The target was the large ribosomal subunit protein bL25 from Crocinitomicaceae, with the sequence: MKKAQLSGSLRKNVGKKDSSSLRREGRVPCVLYGSGEQVHFSVRAVDIHKIIFSPDVYRIELDIEGKKVMSIIQDKQMHPVRDTAVHIDFLELNDQKDVKVNLPIRTKGSSIGVMNGGKLRQPYRMLKVVGLPNDIPEEIMVDISLLKIGDSIRVSELDLQAIKIDAPENAVVIAVKTARNIIEEVELEEESGEEGGEETKDESSSEESAEKSEEKGAEGN

The starting design was a helical minibinder of 67 residues: GDDDRELTDEEKAMIVDFFLFLEDQGLDAADEFYELSGRERYRLFRRNRRRYRRLDRRFMREYRRRQ

The site on the target combined basic strand residues (Lys119, Arg121, Arg154 and Lys177) with a largely nonpolar patch of loop residues (Pro123, Tyr124, Pro168, Ala171 and Val172). The binder's first helix lay across this patch, while acidic side chains from its first two helices paired with the positive charges. Each candidate was compared with the baseline, the best design up to that point. All structures and binding effects were computed and would need testing by experiment.

The first candidate was Arg41Thr/Arg54Tyr/Leu55Gln. Arg41, in the binder's third helix, had hydrogen-bonded to the backbone of target Pro123, whereas the other two residues, in the fourth helix, had no stable contact. Computed binding went down sharply, and the binder could no longer be placed reliably. Threonine was probably too short to replace the arginine, although its effect was not isolated.

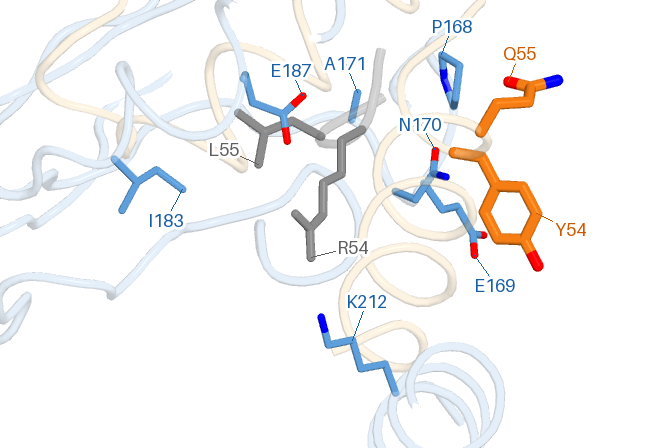
Arg54Tyr/Leu55Gln superimposed on the earlier pose near target Asn170, Ile183 and Glu187, with old side chains gray, new ones orange and target residues blue. In every panel, a dashed line is a polar contact in that particular model; a bond that most other predictions lack is treated as absent in the text.

In Asp17Glu/Ser37Glu/Phe45Tyr, only Asp17 of the first helix had previously engaged the target, through a salt bridge with Arg154. Predicted affinity increased, and this candidate became the baseline. In a shifted pose, Glu17 kept the bridge and also packed against target Val172, plausibly owing to its extra methylene group. Glu37, in a binder loop, paired with target Arg125, while Tyr45 remained unengaged. Either glutamate could have supplied the gain.

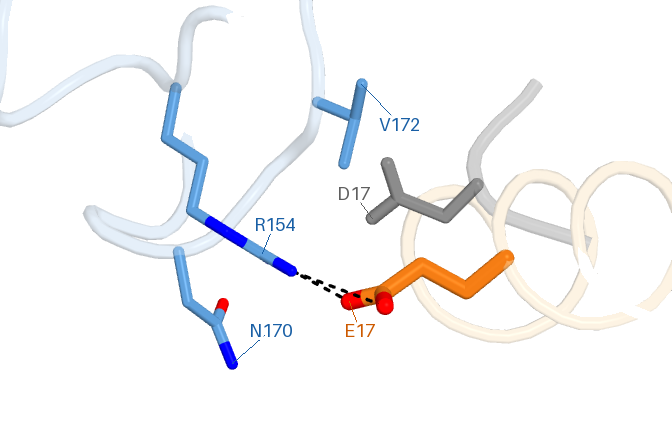
Asp17Glu beside target Arg154, Asn170 and Val172.

Glu17Met/Tyr34Phe altered the new partner of target Arg154 and Val172, together with a second-helix tyrosine that had rested on target Arg121 and Pro123. The pair was computed to be highly unfavorable, and no dependable complex emerged. Methionine could offer nonpolar contact but no salt bridge, a likely cost, though loss of the tyrosine hydroxyl may also have mattered.

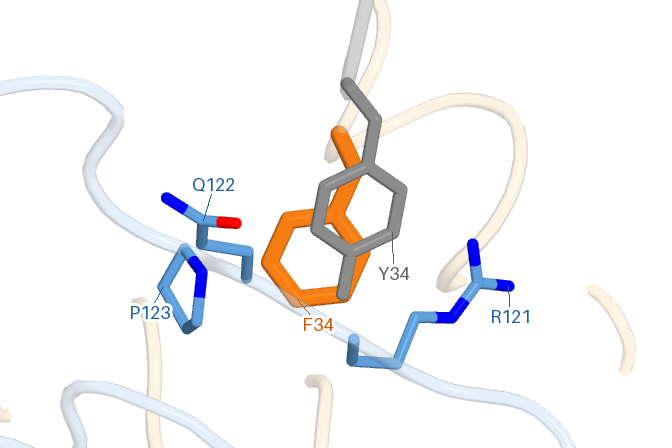
Tyr34Phe with target Arg121, Gln122 and Pro123.

Glu17Gln/Leu20Pro neutralized the same glutamate and replaced the first-helix leucine that had lain against target Val172 and Lys177. This candidate was expected to be a much weaker binder, and its position on the target was uncertain. Proline lacks the amide hydrogen needed within a helix, so it may have distorted the main binding element just as the charge pair was removed.

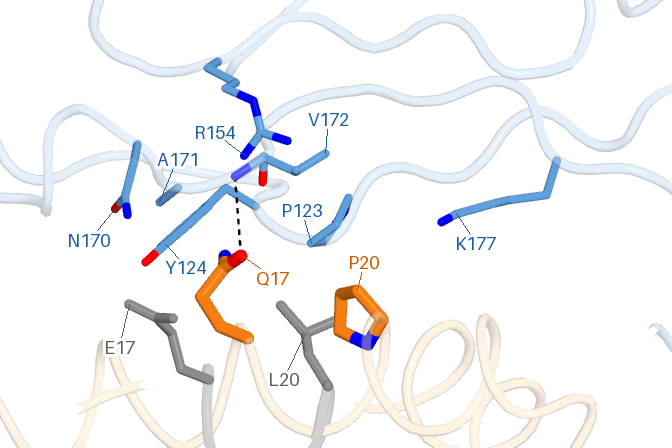
Glu17Gln/Leu20Pro facing target Arg154, Val172 and Lys177.

Asp2Asn/Glu23Arg involved a free residue near the binder's amino terminus and a first-helix glutamate that had bridged to target Arg121 and leaned on Lys177. Predicted affinity decreased greatly, leaving no well-defined binding mode. The simplest explanation was repulsion, since the charge reversal put an arginine among the target's basic side chains.

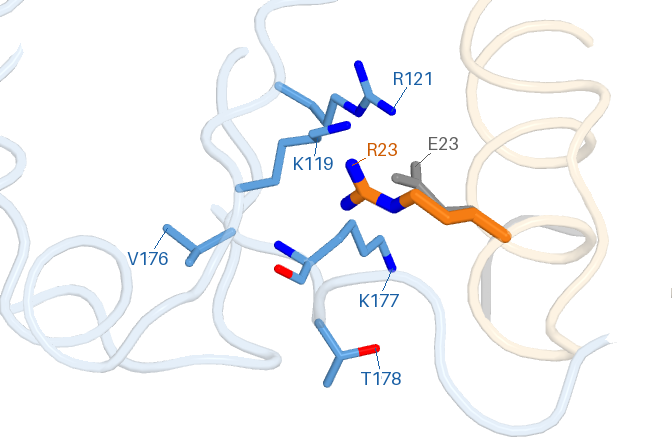
Glu23Arg overlaid on the earlier pose, with target Lys119, Arg121 and Lys177.

Ala13Ile/Val16Tyr/Tyr45Phe enlarged two first-helix residues and restored phenylalanine at a noncontacting position. Ala13 had sat against target Ala171, and Val16 against target Pro123 and Tyr124. Computed binding dropped steeply. No trustworthy pose was available to inspect, but a close fit between helix and loops may have left too little room for one or both larger side chains.

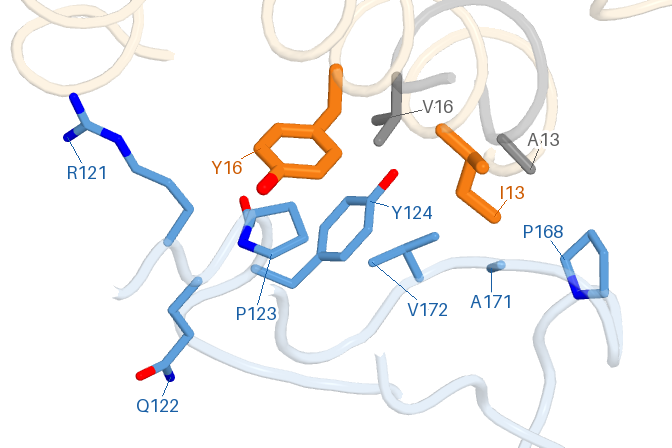
Ala13Ile/Val16Tyr near target Pro123, Tyr124 and Ala171.

Glu23Asp/Leu27Gly shortened the acidic partner of target Arg121 and removed a side chain, previously without lasting contact, from the loop after the first helix. The combination was computed to be favorable and was carried forward. As the binder repositioned, Asp23 formed salt bridges with both Lys119 and Arg121 of the target while still touching Lys177, and the Gly27 backbone hydrogen-bonded to target Asn181. Better charge pairing, the backbone freedom of glycine, or both may have been responsible.

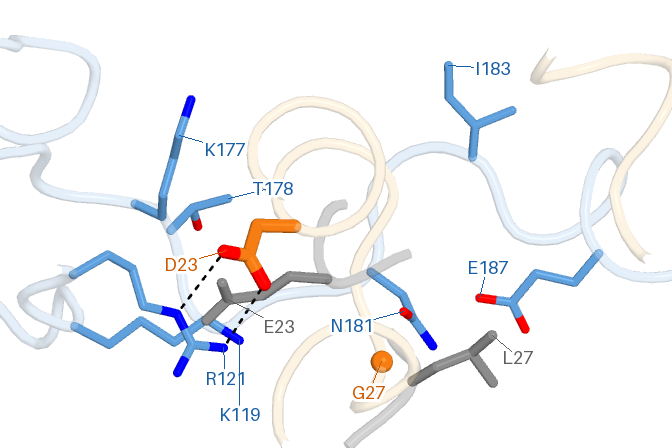
Glu23Asp/Leu27Gly among target Lys119, Arg121, Lys177 and Asn181.

Arg5Glu/Arg47Glu/Arg49Met replaced arginines in the binder's opening loop and third helix, of which only Arg47 had even grazed the target, at Gly196. Predicted affinity decreased. None of the new residues made a stable contact, but the pose moved: binder Leu20 reached target Pro123, and Gly27 lost its bond to target Asn181. The effect therefore appeared to be indirect.

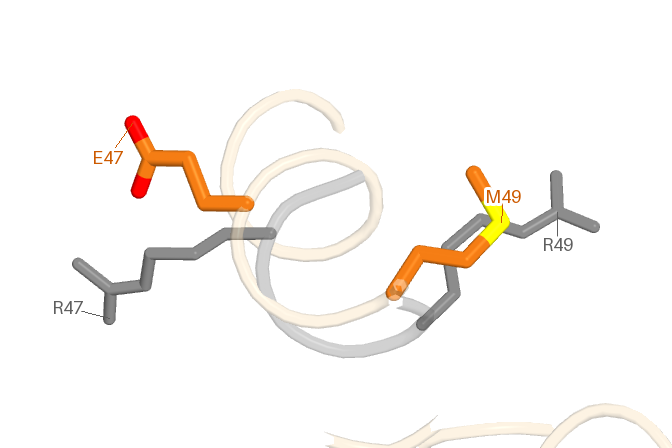
Arg47Glu/Arg49Met, with the old binder superimposed on the new pose and no target residue near enough to draw.

Lys12Gln/Gly26Ile/Tyr42Leu changed peripheral positions. First-helix Lys12 had brushed target Tyr124, loop residue Gly26 had lightly touched target Arg180 and Asn181, and third-helix Tyr42 had no regular partner. Computed binding was essentially unchanged, so the baseline was retained. Gln12 now packed against target Tyr124 and Ile26 against target Leu188. In the altered pose, the Leu20 backbone gained a hydrogen bond to target Lys177 while Gly27 lost its own to Asn181, so gains and losses may have cancelled.

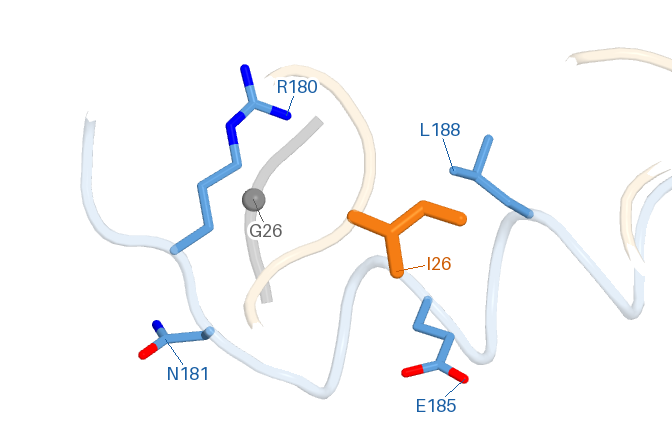
Gly26Ile alongside target Arg180, Asn181 and Leu188.

Glu17Ser/Arg49Gln/Arg64Glu exchanged the glutamate that had contacted target Arg154 and Val172, along with unengaged arginines in the third and fourth helices. The result was expected to be a weaker binder. None of the replacements held on to the target, although the binder settled with Leu20 on target Pro123 and with Tyr52 and Leu55 on target Leu188. This added packing apparently did not compensate for a short, uncharged residue at position 17.

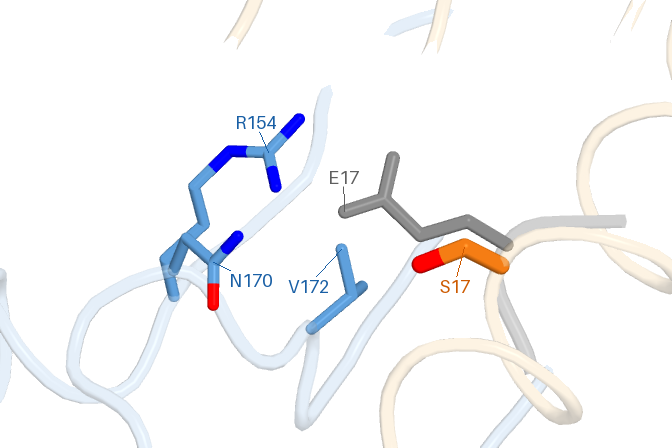
Glu17Ser opposite target Arg154, Asn170 and Val172.

Asp9Ile/Gly27Gln/Arg66Asp affected two binder residues lying near like charges: first-helix Asp9, which was close to target Asp166 and rested on Pro168, and fourth-helix Arg66, near target Arg154. Gly27 had supplied the backbone bond to target Asn181. Predicted affinity decreased markedly, and the complex became poorly defined. Any relief of repulsion was seemingly outweighed, perhaps because the loop needed glycine or because isoleucine fitted badly at position 9.

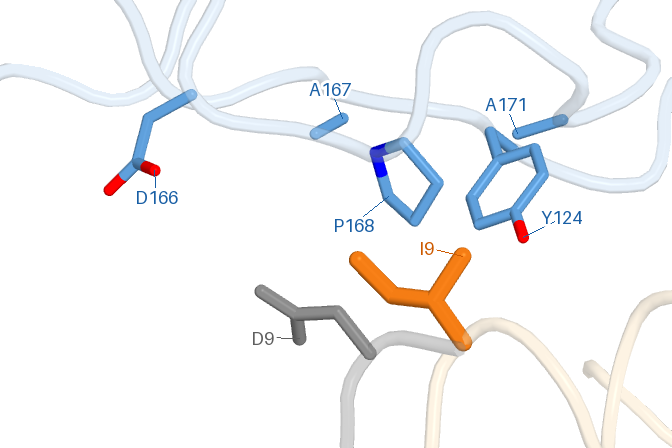
Asp9Ile mapped onto the earlier pose, near target Asp166 and Pro168.

In Glu11Asp/Leu20Lys/Asp31Asn, first-helix Glu11 had been free, Leu20 had packed among target Arg121, Val172 and Lys177, and second-helix Asp31 had paired with Arg121. The set was computed to be strongly unfavorable and yielded no credible pose. Adding a positive charge between basic target residues while neutralizing a nearby acid probably harmed both packing and electrostatics.

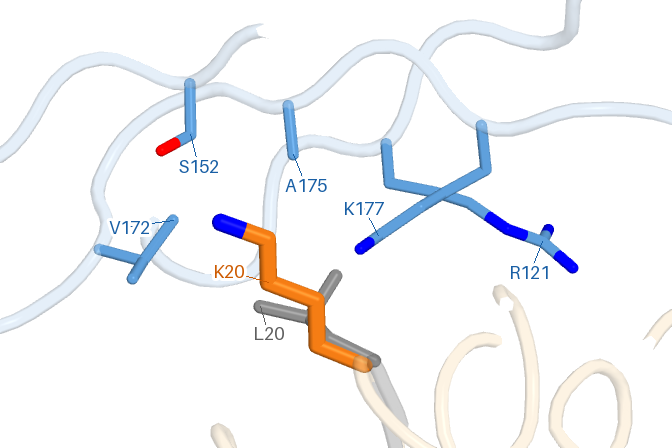
Leu20Lys placed on the earlier pose, with target Arg121, Val172 and Lys177.

Lys12Gln/Tyr42Leu/Asp56His combined two previously tried substitutions with one in the fourth helix. Of the old residues, only Lys12 had reached the target, glancing off Tyr124. Computed binding went up, making this the new baseline. The pose adjusted and Gln12 packed against Tyr124, whereas Leu42 and His56 had no persistent contacts. Because Lys12Gln/Tyr42Leu had brought no net gain alongside Gly26Ile, that packing did not fully explain the result.

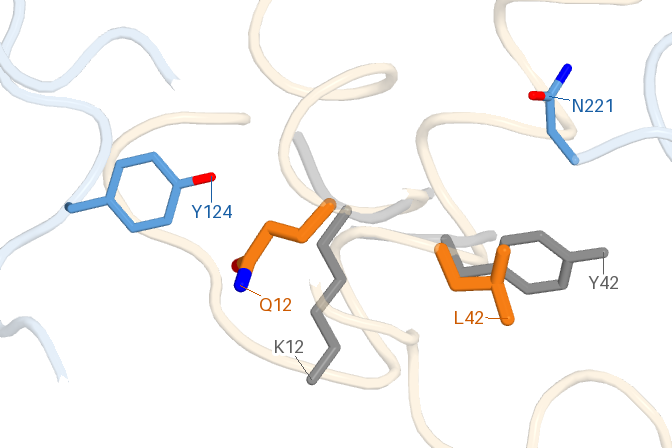
Lys12Gln/Tyr42Leu with target Tyr124 and Asn221.

Gln12Phe/Glu17Asp/Gly27Val replaced the glutamine on target Tyr124, the glutamate on target Arg154 and Val172, and the glycine whose backbone now bonded to target Lys119. This candidate was expected to bind far more weakly. Phe12 only skimmed Tyr124, Asp17 kept the salt bridge but lost Val172, and Val27 made no stable contact. Binder Leu20 also slipped off target Arg121. The losses probably accumulated, with branched valine perhaps unable to adopt the loop conformation of glycine.

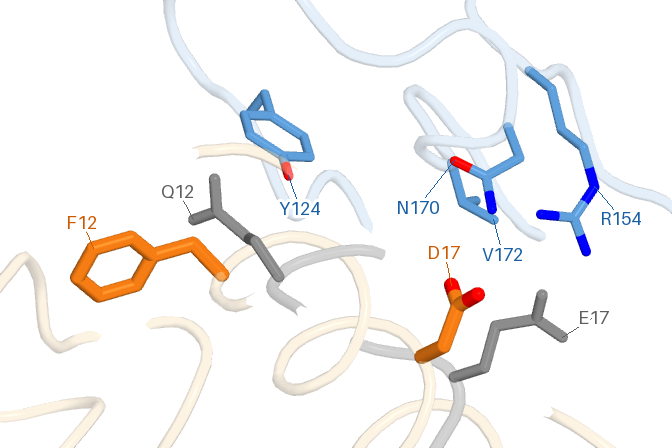
Gln12Phe/Glu17Asp near target Tyr124, Arg154 and Val172.

Glu17Asp/Asp28Glu/Gln67Asn again shortened the partner of target Arg154 and Val172, this time with changes to an unengaged loop aspartate and the terminal glutamine, which had just reached target Asn170. Predicted affinity decreased. The Glu28 backbone bonded to target Glu184 and Asn67 to Asn170, but Asp17 retained only its salt bridge. Binder Leu20 and Leu55 also parted from target Arg121 and Val186, respectively. This suggested that length mattered at position 17 as well as charge.

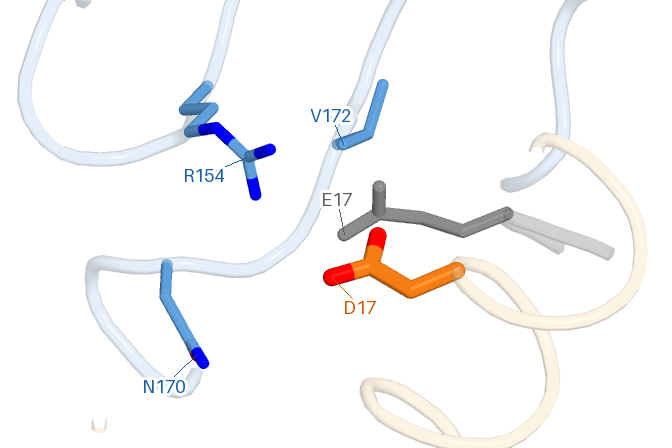
Glu17Asp next to target Arg154, Asn170 and Val172.

Arg5Gln/Glu17Gln/Asp24Ser changed a free loop arginine and neutralized two first-helix acids, Glu17 and Asp24, which had bridged to target Arg154 and Lys177, respectively. Computed binding went down. Gln17 stayed on target Val172 but hydrogen-bonded to the Asn170 backbone, and Ser24 made only marginal contact with target Thr178 and Asn181. Elsewhere, binder Leu20 met target Ala175, Tyr63 bonded to target Asn170, and Leu55 left target Val186. The new neutral contacts seemingly could not replace the salt bridges.

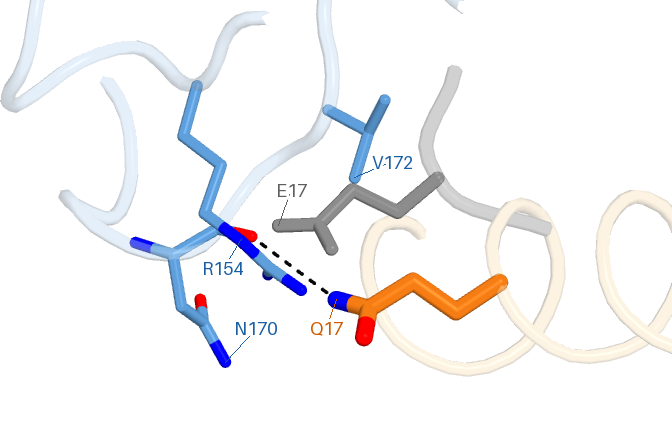
Glu17Gln with target Arg154, Asn170 and Val172.

The best design overall carried Lys12Gln/Asp17Glu/Glu23Asp/Leu27Gly/Ser37Glu/Tyr42Leu/Phe45Tyr/Asp56His. It had a confidently modelled interface and was predicted to bind far better than the starting design. Its sequence was: GDDDRELTDEEQAMIVEFFLFLDDQGGDAADEFYELEGRERLRLYRRNRRRYRRLHRRFMREYRRRQ

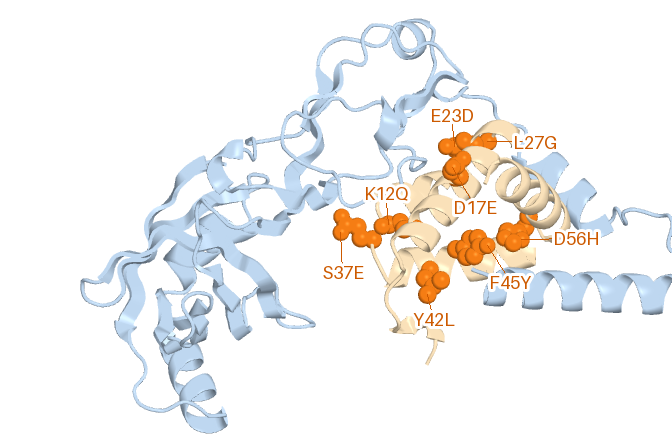
The final complex, with the target pale blue, the binder pale orange and side chains that differ from the start as orange spheres.

Taken together, the predictions favored a binder that surrounded compact nonpolar contacts with acids matched to the target's basic residues. On the first helix, this meant small Ala13 against target Ala171, Val16 against target Pro123 and Tyr124, and Leu20 among target Arg121, Val172 and Lys177. Glutamate was preferred at position 17, where it both paired with target Arg154 and reached Val172. Binder Asp23, Asp24 and Asp31 served the target's cluster of Lys119, Arg121 and Lys177, and Glu37 extended the pairing to Arg125. Around these, the favored design kept Gln12 on target Tyr124, Tyr34 and Arg41 at target Pro123, and a flexible glycine at position 27. Binder Gln25 and Leu55 added packing on target Val186, as did Tyr52 on Glu190 and Arg54 on Glu194.

The predictions disfavored candidates with positive charge at binder position 20 or 23, proline in the first helix, added bulk at 13 and 16, neutral replacements for the bridging acids, or loss of Gly27 or Arg41. Because substitutions were always made in groups, these preferences remained inferences from combined changes rather than isolated effects of single residues.